# Side-chain replacements in a minibinder against an HTH hxlR-type domain-containing protein

The target was a bacterial HTH hxlR-type domain-containing protein.

Target sequence: MKVIKNQPIPSRAECAGSLKNVLDALYVLNGKWKLALILSLVQSSKRFNEIQNEVSGISSKVLAKELKDLELNDFIKRNVYPTQPVSIVYEATSYSLTLKNVLTELSSWGEQHREKVKQSMRKQS

Starting binder sequence: SPVTLRQIIENKRKFLRKRRAFERAMRALADAESGGSGATPEEIERAKDAVDETAYDALTELTRLTRLSISFMDQHLQ

Co-folded model of the target and the binder:
């Protein structure tokens, strides 16, 4: 944690660089689908076709790729049940529940940074 | 009213459009500031203004997207 006291107004370059760093670092903001897929599974566990129906517009190939990526990063879990036929059910992990904390901090930071950008624009008028 | 995944997908698309506009403005500024560009100080200042405007827009949509996502999780994490 940093103590922020007497900090100067960030330059226009510093404001832009900070936004770029945040956007690059946030895994869940990468690509079109990851956030929606995580949230779909936070809502309830689902089979592949149920996810595809709820997250409209995603192809089966892209969905398979994104689900594999999310599993590797511990956001979701793929459960295989020995039914006839075999049942495969996806669910959000407890790690995905920490996403709320990340989104809360990001929302707070984004509002603060937007104000700093706005103040920088006013000084240039 | 309850937040839906459709709303989140729609707002993610809007955020991505604003992010791309910001990235384009950043590249245009970098190009204008490079040696041999020939850009005037006024052109460089306009490029800086475009970065600020697109950053503001991208941050506005980021805040909206994150708040919608938090609300969605609150509907389902209790």
């Amino acid at each position: 944690m940093k103590v922020i006291k007497n900090q100067p107004i960030p330059s226009r370059a510093e404001c832009a660089g900070s936004l770029k760093n945040v956007l690059d670092a946030l895994y869940v903001l990468n690509g079109k689908w990851k956030l929606a897929l995580i949230l779909s599974l936070v809502q309830s566990s689902k089979r592949f076709n149920e996810i595809q129906n709820e997250v409209s517009g995603i192809s089966s190939k892209v969905l398979a790729k994104e689900l594999k990526d999310l599993e590797l990063n511990d956001f979701i879990k793929r459960n295989v049940y020995p039914t006839q036929p075999v049942s495969i059910v996806y669910e959000a992990t407890s790690y995905s529940l920490t996403l709320k904390n990340v989104l809360t901090e990001l929302s707070s930071w984004g509002e603060q940074h937007r104000e700093k950008v706005k103040q920088s624009m006013r000084k240039q008028s | 009213s309850p937040v839906t995944l459709r709303q989140i997908i729609e707002n993610k698309r809007k955020f991505l459009r604003k992010r791309r506009a910001f990235e384009r403005a950043m590249r245009a500024l970098a190009d204008a500031e490079s040696g041999g560009s020939g850009a005037t100080p006024e052109e460089i200042e306009r490029a800086k203004d475009a970065v600020d405007e697109t950053a503001y827009d991208a941050l506005t949509e980021l805040t909206r997207l994150t708040r919608l996502s938090i609300s969605f999780m609150d509907q389902h994490l209790q």

All structures and binding effects described here were predicted by computation, not measured.

## Trial 1: p.Tyr56Trp, p.Leu65Gly, p.Arg67Leu and p.Asp74Glu

With these replacements in its second helix, the binder scored far below the starting design, which remained the running best. Originally, binder Tyr56 lay against target Arg114 and Lys118, binder Leu65 met target Leu35, and binder Asp74 formed a salt bridge with target Lys100. The variant could not be placed reliably, so its contacts were unknown. Glycine removes a nonpolar side chain and tends to destabilize helices, making position 65 a plausible suspect.

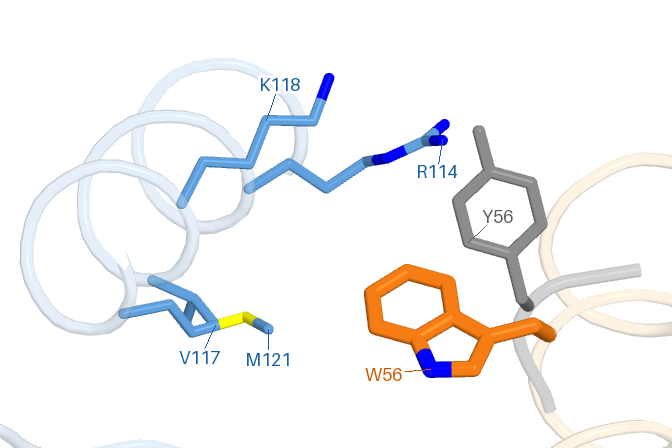
Binder p.Tyr56Trp is shown near target Arg114 and Lys118, with the old side chain gray, the new one orange and target residues blue. Only one of the repeated predictions is pictured each time, with dashes for its possible hydrogen bonds; the text counts only contacts that most of the models share.

## Trial 2: p.Thr66Leu, p.Ser69Phe and p.Ile70Leu

This variant was predicted to bind far more weakly than the running best. In the second helix, binder Thr66 had hydrogen-bonded to target Ser107, while binder Ile70 rested against target Lys100, Leu103 and Thr104. Leucine cannot make that side-chain hydrogen bond, and extra bulk at binder positions 66 and 69 may have crowded the interface. No dependable complex emerged to test either idea.

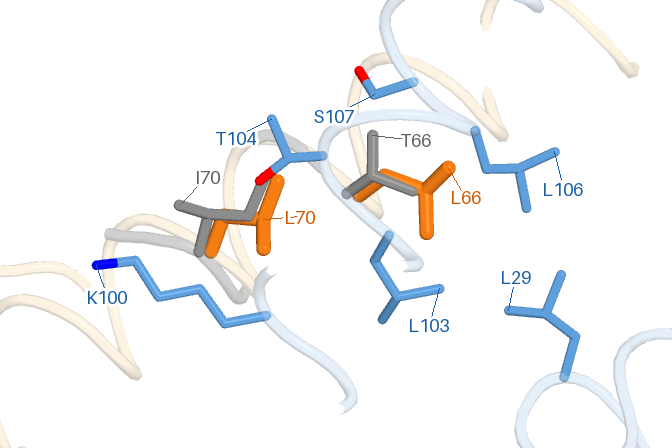
Binder p.Thr66Leu and p.Ile70Leu are shown with target Lys100, Leu103, Thr104 and Ser107.

## Trial 3: p.Phe15Lys, p.Ala55Asn and p.Phe72Gly

A much weaker binder was expected from this combination. It removed an aromatic ring from each helix: binder Phe15 had covered target Leu23, and binder Phe72 had met target Leu39 and Gln43. Asparagine and glycine are also poor helix formers. Either effect could have mattered, but the variant's position on the target was too uncertain to interpret.

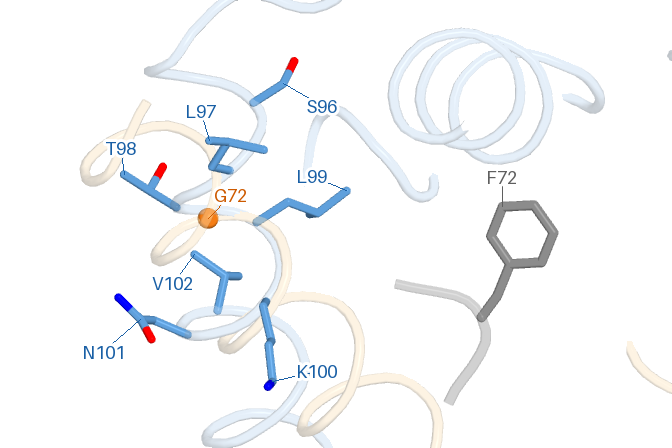
Binder p.Phe72Gly is shown with the variant laid onto the earlier design's pose and target Ser96 through Val102 drawn.

## Trial 4: p.Lys12Leu, p.Thr66Gln and p.Ile70Leu

Together, these replacements scored below the running best. In the first helix, binder Lys12 had touched target Leu29 and hydrogen-bonded to the backbone of target Gly31, whereas leucine met target Lys32. Binder Gln66 kept the hydrogen bond to target Ser107 but lost target Leu103 and Leu106, and binder Leu70 lost target Thr104. Poorer packing along the second helix may therefore have been the cost.

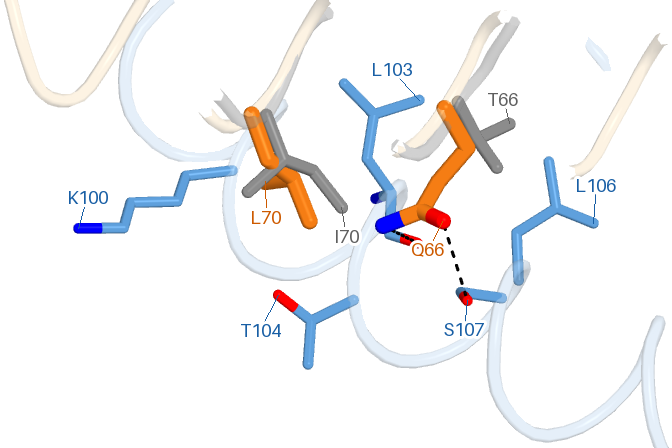
Binder p.Thr66Gln and p.Ile70Leu appear beside target Leu103, Thr104, Leu106 and Ser107.

## Trial 5: p.Arg67Phe, p.Ile70Leu, p.Phe72Tyr and p.Leu77Phe

These replacements near the binder's C terminus were predicted to make it bind far more weakly. Binder Leu77, in the terminal loop, had nestled against target Val42 and Leu97, where a rigid ring might fit less easily. Without a trustworthy model of the complex, the cause stayed open, although p.Ile70Leu had again appeared in a losing variant.

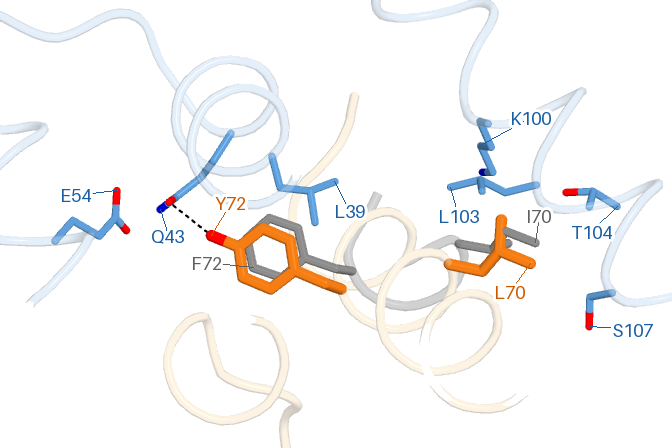
Binder p.Ile70Leu and p.Phe72Tyr are drawn with target Leu39, Gln43, Lys100 and Leu103.

## Trial 6: p.Ile8Val, p.Lys12Leu and p.Lys48Ala

This variant was predicted to bind more tightly and became the running best, carrying all three replacements forward. Binder Val8 preserved the contact with target Leu39. Binder Ala48 gave up packing against target Arg12 but retained the hydrogen bond, which used the binder's backbone. Binder Leu12 only grazed the target, while binder Arg13 and Arg19 gained hydrogen bonds to the target's Ser56 backbone and Asn30, respectively.

Removing lysines near target Lys32 and Arg12 may have eased charge repulsion. However, p.Lys12Leu had also been in the losing variant of trial 4, a reminder that a group's outcome cannot be assigned to one member.

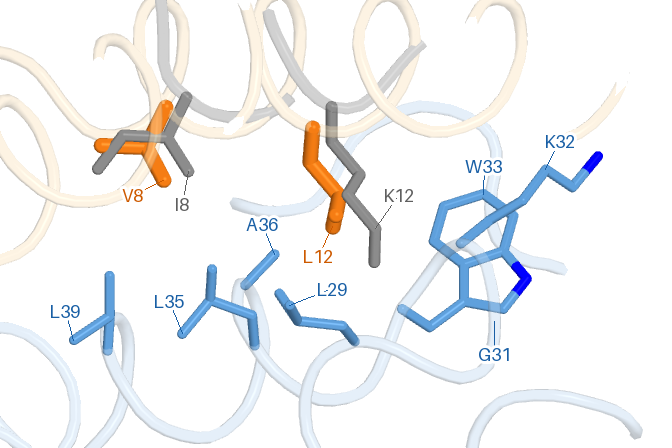
Binder p.Lys12Leu and p.Ile8Val are shown near target Gly31, Lys32, Leu35 and Leu39.

## Trial 7: p.Leu16Phe, p.Met26Phe, p.Asp52Tyr and p.Tyr56Trp

This set of aromatic replacements scored below the running best. Each ring reached additional target surface, with binder Phe26, for example, adding target Gly17 and Lys20. But binder Tyr52 could not keep aspartate's salt bridge to target Arg12, and binder Arg67 lost one to target Glu111. Broader contact apparently did not compensate for the lost charge pairs.

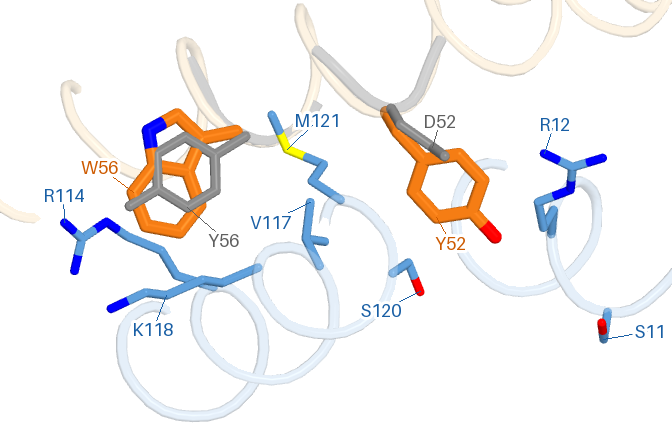
Binder p.Asp52Tyr and p.Tyr56Trp appear with target Arg12, Arg114, Lys118 and Met121.

## Trial 8: p.Thr63Ile

On its own, p.Thr63Ile was expected to give a stronger binder, and it joined the running best. In the second helix, binder Thr63 had only skimmed the target, whereas isoleucine settled against target Gly110, Glu111 and Arg114. Glycine leaves room on a helix surface, and charged side chains have nonpolar stems, so a larger hydrophobic residue probably filled this space well. The gain came despite the loss of binder Thr66's hydrogen bond to target Ser107.

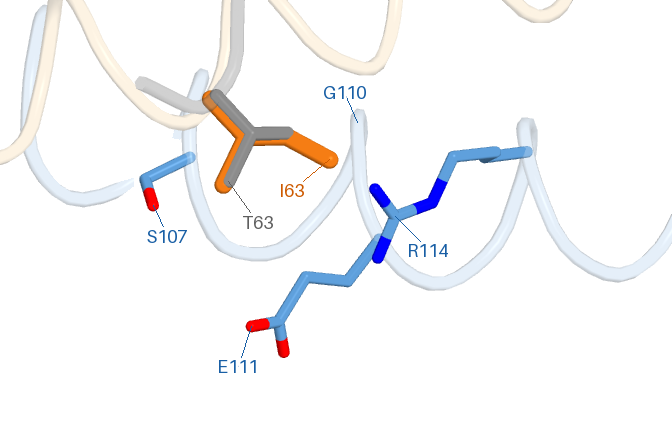
Binder p.Thr63Ile is shown with target Ser107, Gly110, Glu111 and Arg114.

## Trial 9: p.Leu5Lys, p.Ile63Arg and p.Arg67Gly

The resulting design was predicted to bind far more weakly than the running best. Early in the first helix, binder Lys5 gained a hydrogen bond to target Gln43 and a salt bridge to target Glu54, but abandoned leucine's contact with target Leu39. Binder Arg63 retained only target Glu111, and binder Gly67 lost the salt bridge to that residue. The new polar contacts, which must compete with water, seemed a poor exchange.

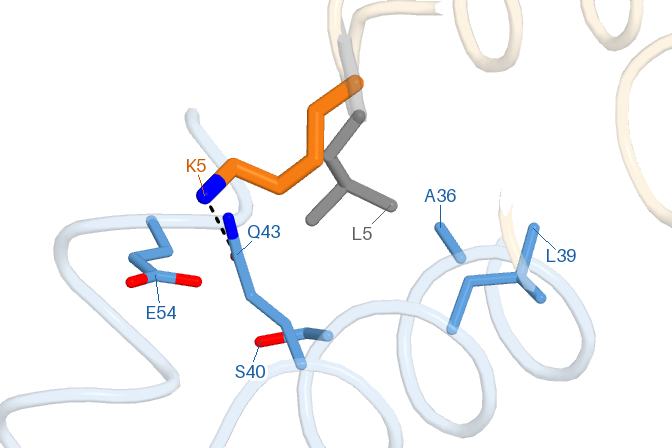
Binder p.Leu5Lys is drawn beside target Leu39, Ser40, Gln43 and Glu54.

## Trial 10: p.Glu53Asp, p.Ser69Phe and p.Met73Ile

A weaker binder was expected from these second-helix replacements. Binder Phe69 reached target Leu35, Leu39, Leu99 and Leu103, a hydrophobic patch that serine had hardly engaged. Yet binder Ile70 lost target Leu103, and binder Ile73 exchanged target Leu97 for Val42. Binder position 53 stayed peripheral. The ring may have displaced its neighbor, though its effect was not isolated.

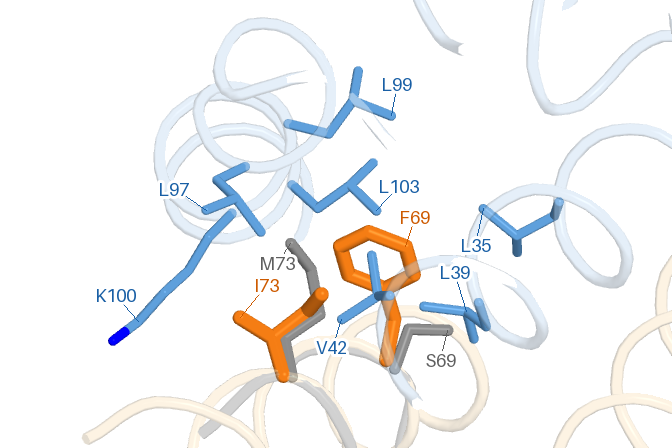
Binder p.Met73Ile and p.Ser69Phe appear among target Leu35, Leu39, Val42, Leu97 and Leu103.

## Trial 11: p.Arg6Gln

The single replacement p.Arg6Gln scored about level with the running best and was not kept. Binder Arg6, in the first helix, had no persistent target partner, while glutamine hydrogen-bonded to the backbone of target Glu54. That bond may simply have replaced one to water, or been offset by binder Muted contact elsewhere, as binder Met26 lost target Lys20.

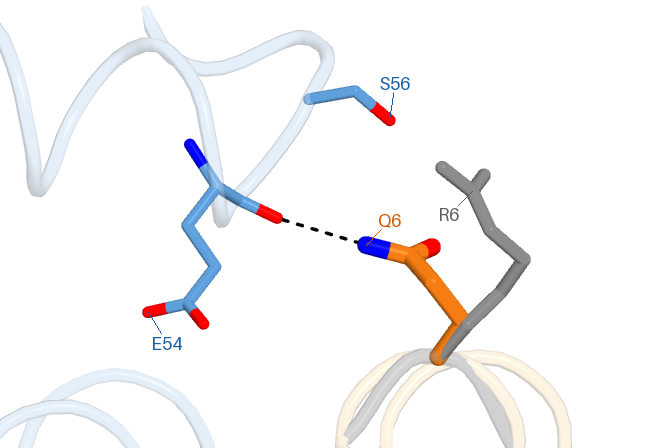
Binder p.Arg6Gln is shown near target Glu54 and Ser56.

## Trial 12: p.Asp49Arg, p.Phe72Leu and p.Asp74Thr

Predicted binding was essentially unchanged by these replacements, and the running best stood. The salt bridges from binder Asp49 to target Arg12 and from binder Asp74 to target Lys100 disappeared, while binder Leu72 preserved contact with target Leu39 and Gln43. Those bridges may have contributed little, or gains such as binder Asp52's hydrogen bond to target Ser120 may have balanced them.

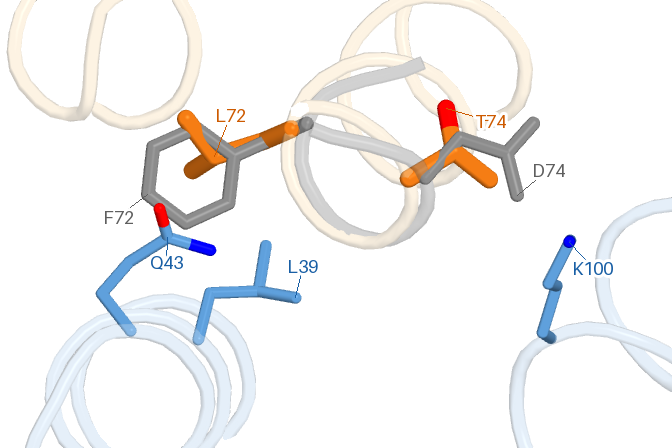
Binder p.Phe72Leu and p.Asp74Thr are drawn with target Leu39, Gln43 and Lys100.

## Trial 13: p.Leu5Ala, p.Phe15Ser and p.Glu53Asp

With these smaller side chains, the design was predicted to bind more weakly. Binder Ala5 no longer reached target Leu39 or Ser40, and binder Ser15 lost phenylalanine's contacts with target Leu23 and Leu29. Because binder position 53 merely brushed target Met121 in both designs, reduced hydrophobic contact from the first helix was the likelier explanation.

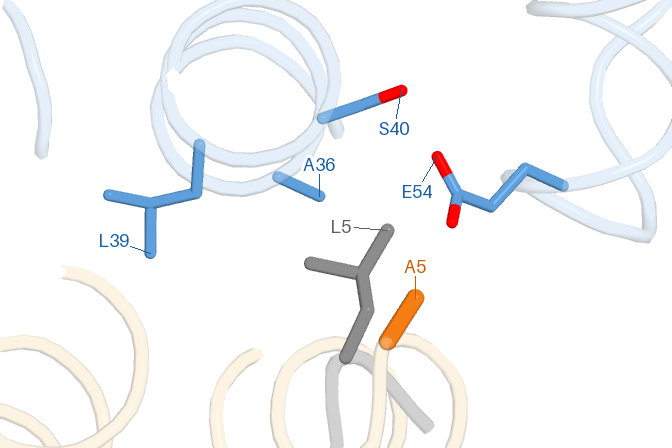
Binder p.Leu5Ala appears beside target Ala36, Leu39, Ser40 and Glu54.

## Trial 14: p.Arg13Trp, p.Ala58Leu, p.His76Phe and p.Gln78Asn

This combination scored above the running best, and all four replacements were carried forward. Binder Trp13 traded arginine's hydrogen bond to the target Ser56 backbone for one to the target Lys32 backbone, and lay against target Lys32 and Trp33. Tryptophan can suit such a site because it combines a broad ring with a hydrogen-bond donor.

In the second helix, binder Leu58 reached target Leu19 and Leu23, which alanine had not. Binder Phe76 kept histidine's contact with target Gln43, and binder Asn78 remained free. Positions 13 and 58 thus offered the most plausible explanation, although neither was tested alone.

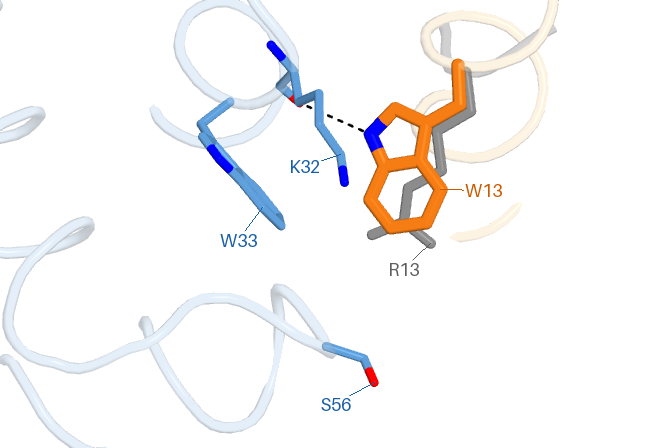
Binder p.Arg13Trp is shown with target Lys32, Trp33 and Ser56.

## Trial 15: p.Leu12Ile, p.Leu58Met, p.Leu59Arg and p.Ile70Val

This variant was expected to be a far weaker binder than the running best. Binder Met58 and Val70 kept their predecessors' partners, while binder Ile12 shifted from target Lys32 to Leu35 and Ala36. Binder Arg59 replaced leucine's packing against target Leu19, His113 and Arg114 with a hydrogen bond to His113. Placing a positive charge near target Arg114 was probably unfavorable, and binder Trp13 and Arg19 also lost hydrogen bonds to the target backbone.

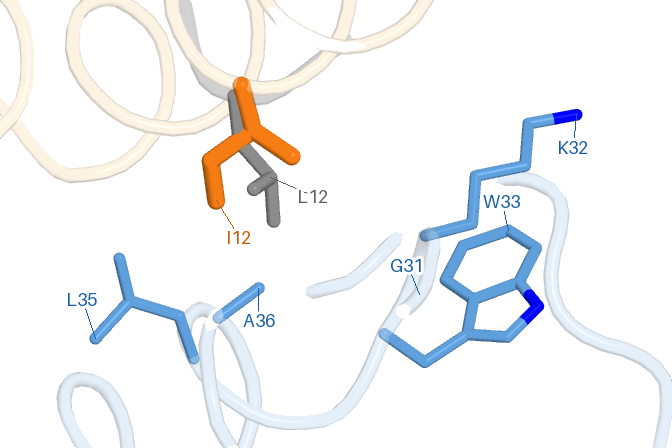
Binder p.Leu12Ile is drawn near target Lys32, Leu35 and Ala36.

## Trial 16: p.Trp13Tyr, p.Ala55Met and p.Leu77Arg

These replacements scored about the same as the running best and were not retained. Binder Met55 extended beyond alanine's contact with target Val117 to target Cys15, Ala16 and Leu19. Meanwhile, binder Tyr13 lost tryptophan's hydrogen bond and its contact with target Trp33, and binder Arg77 left target Leu97 for a position near the like-charged Lys100. Binder Glu45 and Asp49 also lost their salt bridges to target Arg12. Gains and losses may have canceled.

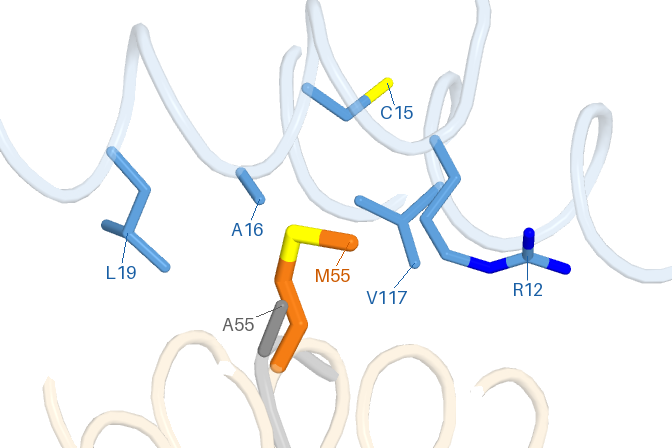
Binder p.Ala55Met appears with target Cys15, Ala16, Leu19 and Val117.

## Trial 17: p.Phe15Ile, p.Ile63Leu, p.Phe72Thr and p.Leu77Val

The design carrying this set was predicted to bind much more weakly. Binder Ile15 lost hold of target Leu23 and Leu29, and binder Val77 fell short of target Leu97. Binder Leu63 exchanged target Arg114 for Ser107, while binder Thr72 kept the same partners. The replacements at positions 15, 63 and 77 were all hydrophobic, suggesting that reach and shape mattered as well as nonpolar character.

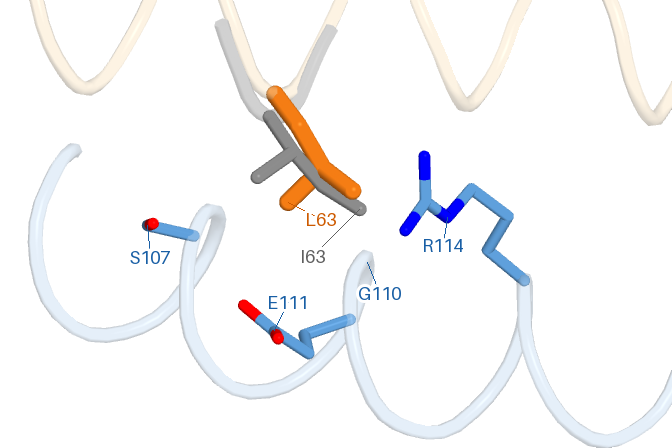
Binder p.Ile63Leu is shown beside target Ser107, Gly110, Glu111 and Arg114.

## Trial 18: p.Leu5His, p.Tyr56Trp and p.Arg67Trp

This variant scored far below the running best. Binder His5 kept leucine's partners and added hydrogen bonds to the backbone of target Ala36 and Ser40, while binder Trp56 met the same residues as tyrosine. Binder Trp67, however, lost arginine's hydrogen bond to target Ser107 and salt bridge to target Glu111. That loss may have contributed, though the contacts did not clearly explain so large a drop.

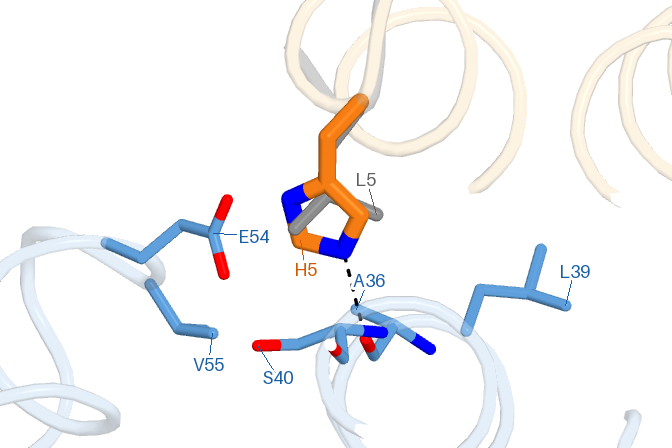
Binder p.Leu5His is drawn with target Ala36, Leu39, Ser40 and Glu54.

## The overall best design

The best design came from trial 14 and was predicted to bind far more tightly than the start, in a confidently modelled complex. It carried p.Ile8Val, p.Lys12Leu, p.Arg13Trp, p.Lys48Ala, p.Ala58Leu, p.Thr63Ile, p.His76Phe and p.Gln78Asn.

Final binder sequence: SPVTLRQVIENLWKFLRKRRAFERAMRALADAESGGSGATPEEIERAADAVDETAYDLLTELIRLTRLSISFMDQFLN

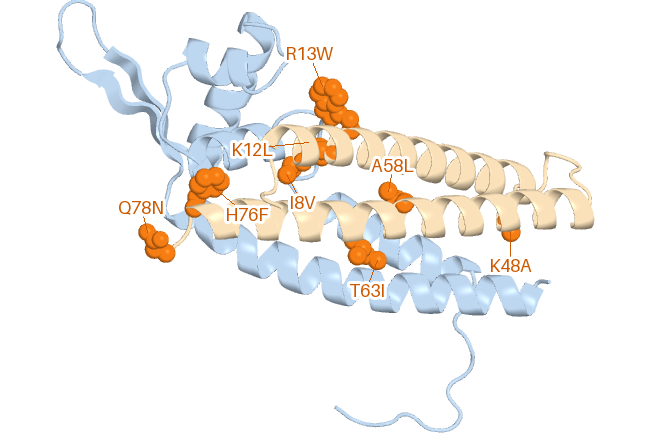
The whole final complex is shown with the target pale blue, the binder pale orange and side chains that differ from the start as orange spheres.

## What the predictions favored against this target

The predictions favored well-fitted hydrophobic side chains along both binder helices. The clearest evidence was for isoleucine at binder position 63, over target Gly110, the only improvement tested alone. Binder Leu58 and Leu59 covered the region around target Leu19, and binder Thr66 and Ile70 met target Leu103. On the first helix, the preferred design placed binder Leu5 against target Leu39, binder Phe15 across target Leu23 and Leu29, and binder Trp13 beside target Lys32 and Trp33.

Complementary charges accompanied this packing: binder Asp52 paired with target Arg12, binder Arg67 with target Glu111, and binder Arg19, which was never varied, with target Asp24. Binder Asp49 and Asp74 appeared more dispensable, and leucine seemed an acceptable substitute for binder Phe72.

Every variant that replaced binder Leu5, Phe15, Tyr56, Arg67 or Ile70 scored lower, though always with other replacements present. With that caveat, the predictions argued against shrinking the binder's Leu5 and Phe15 anchors, putting charges at its positions 5, 15, 59 or 63, introducing glycine into its helices, or exchanging its Asp52 and Arg67 salt bridges for aromatic bulk.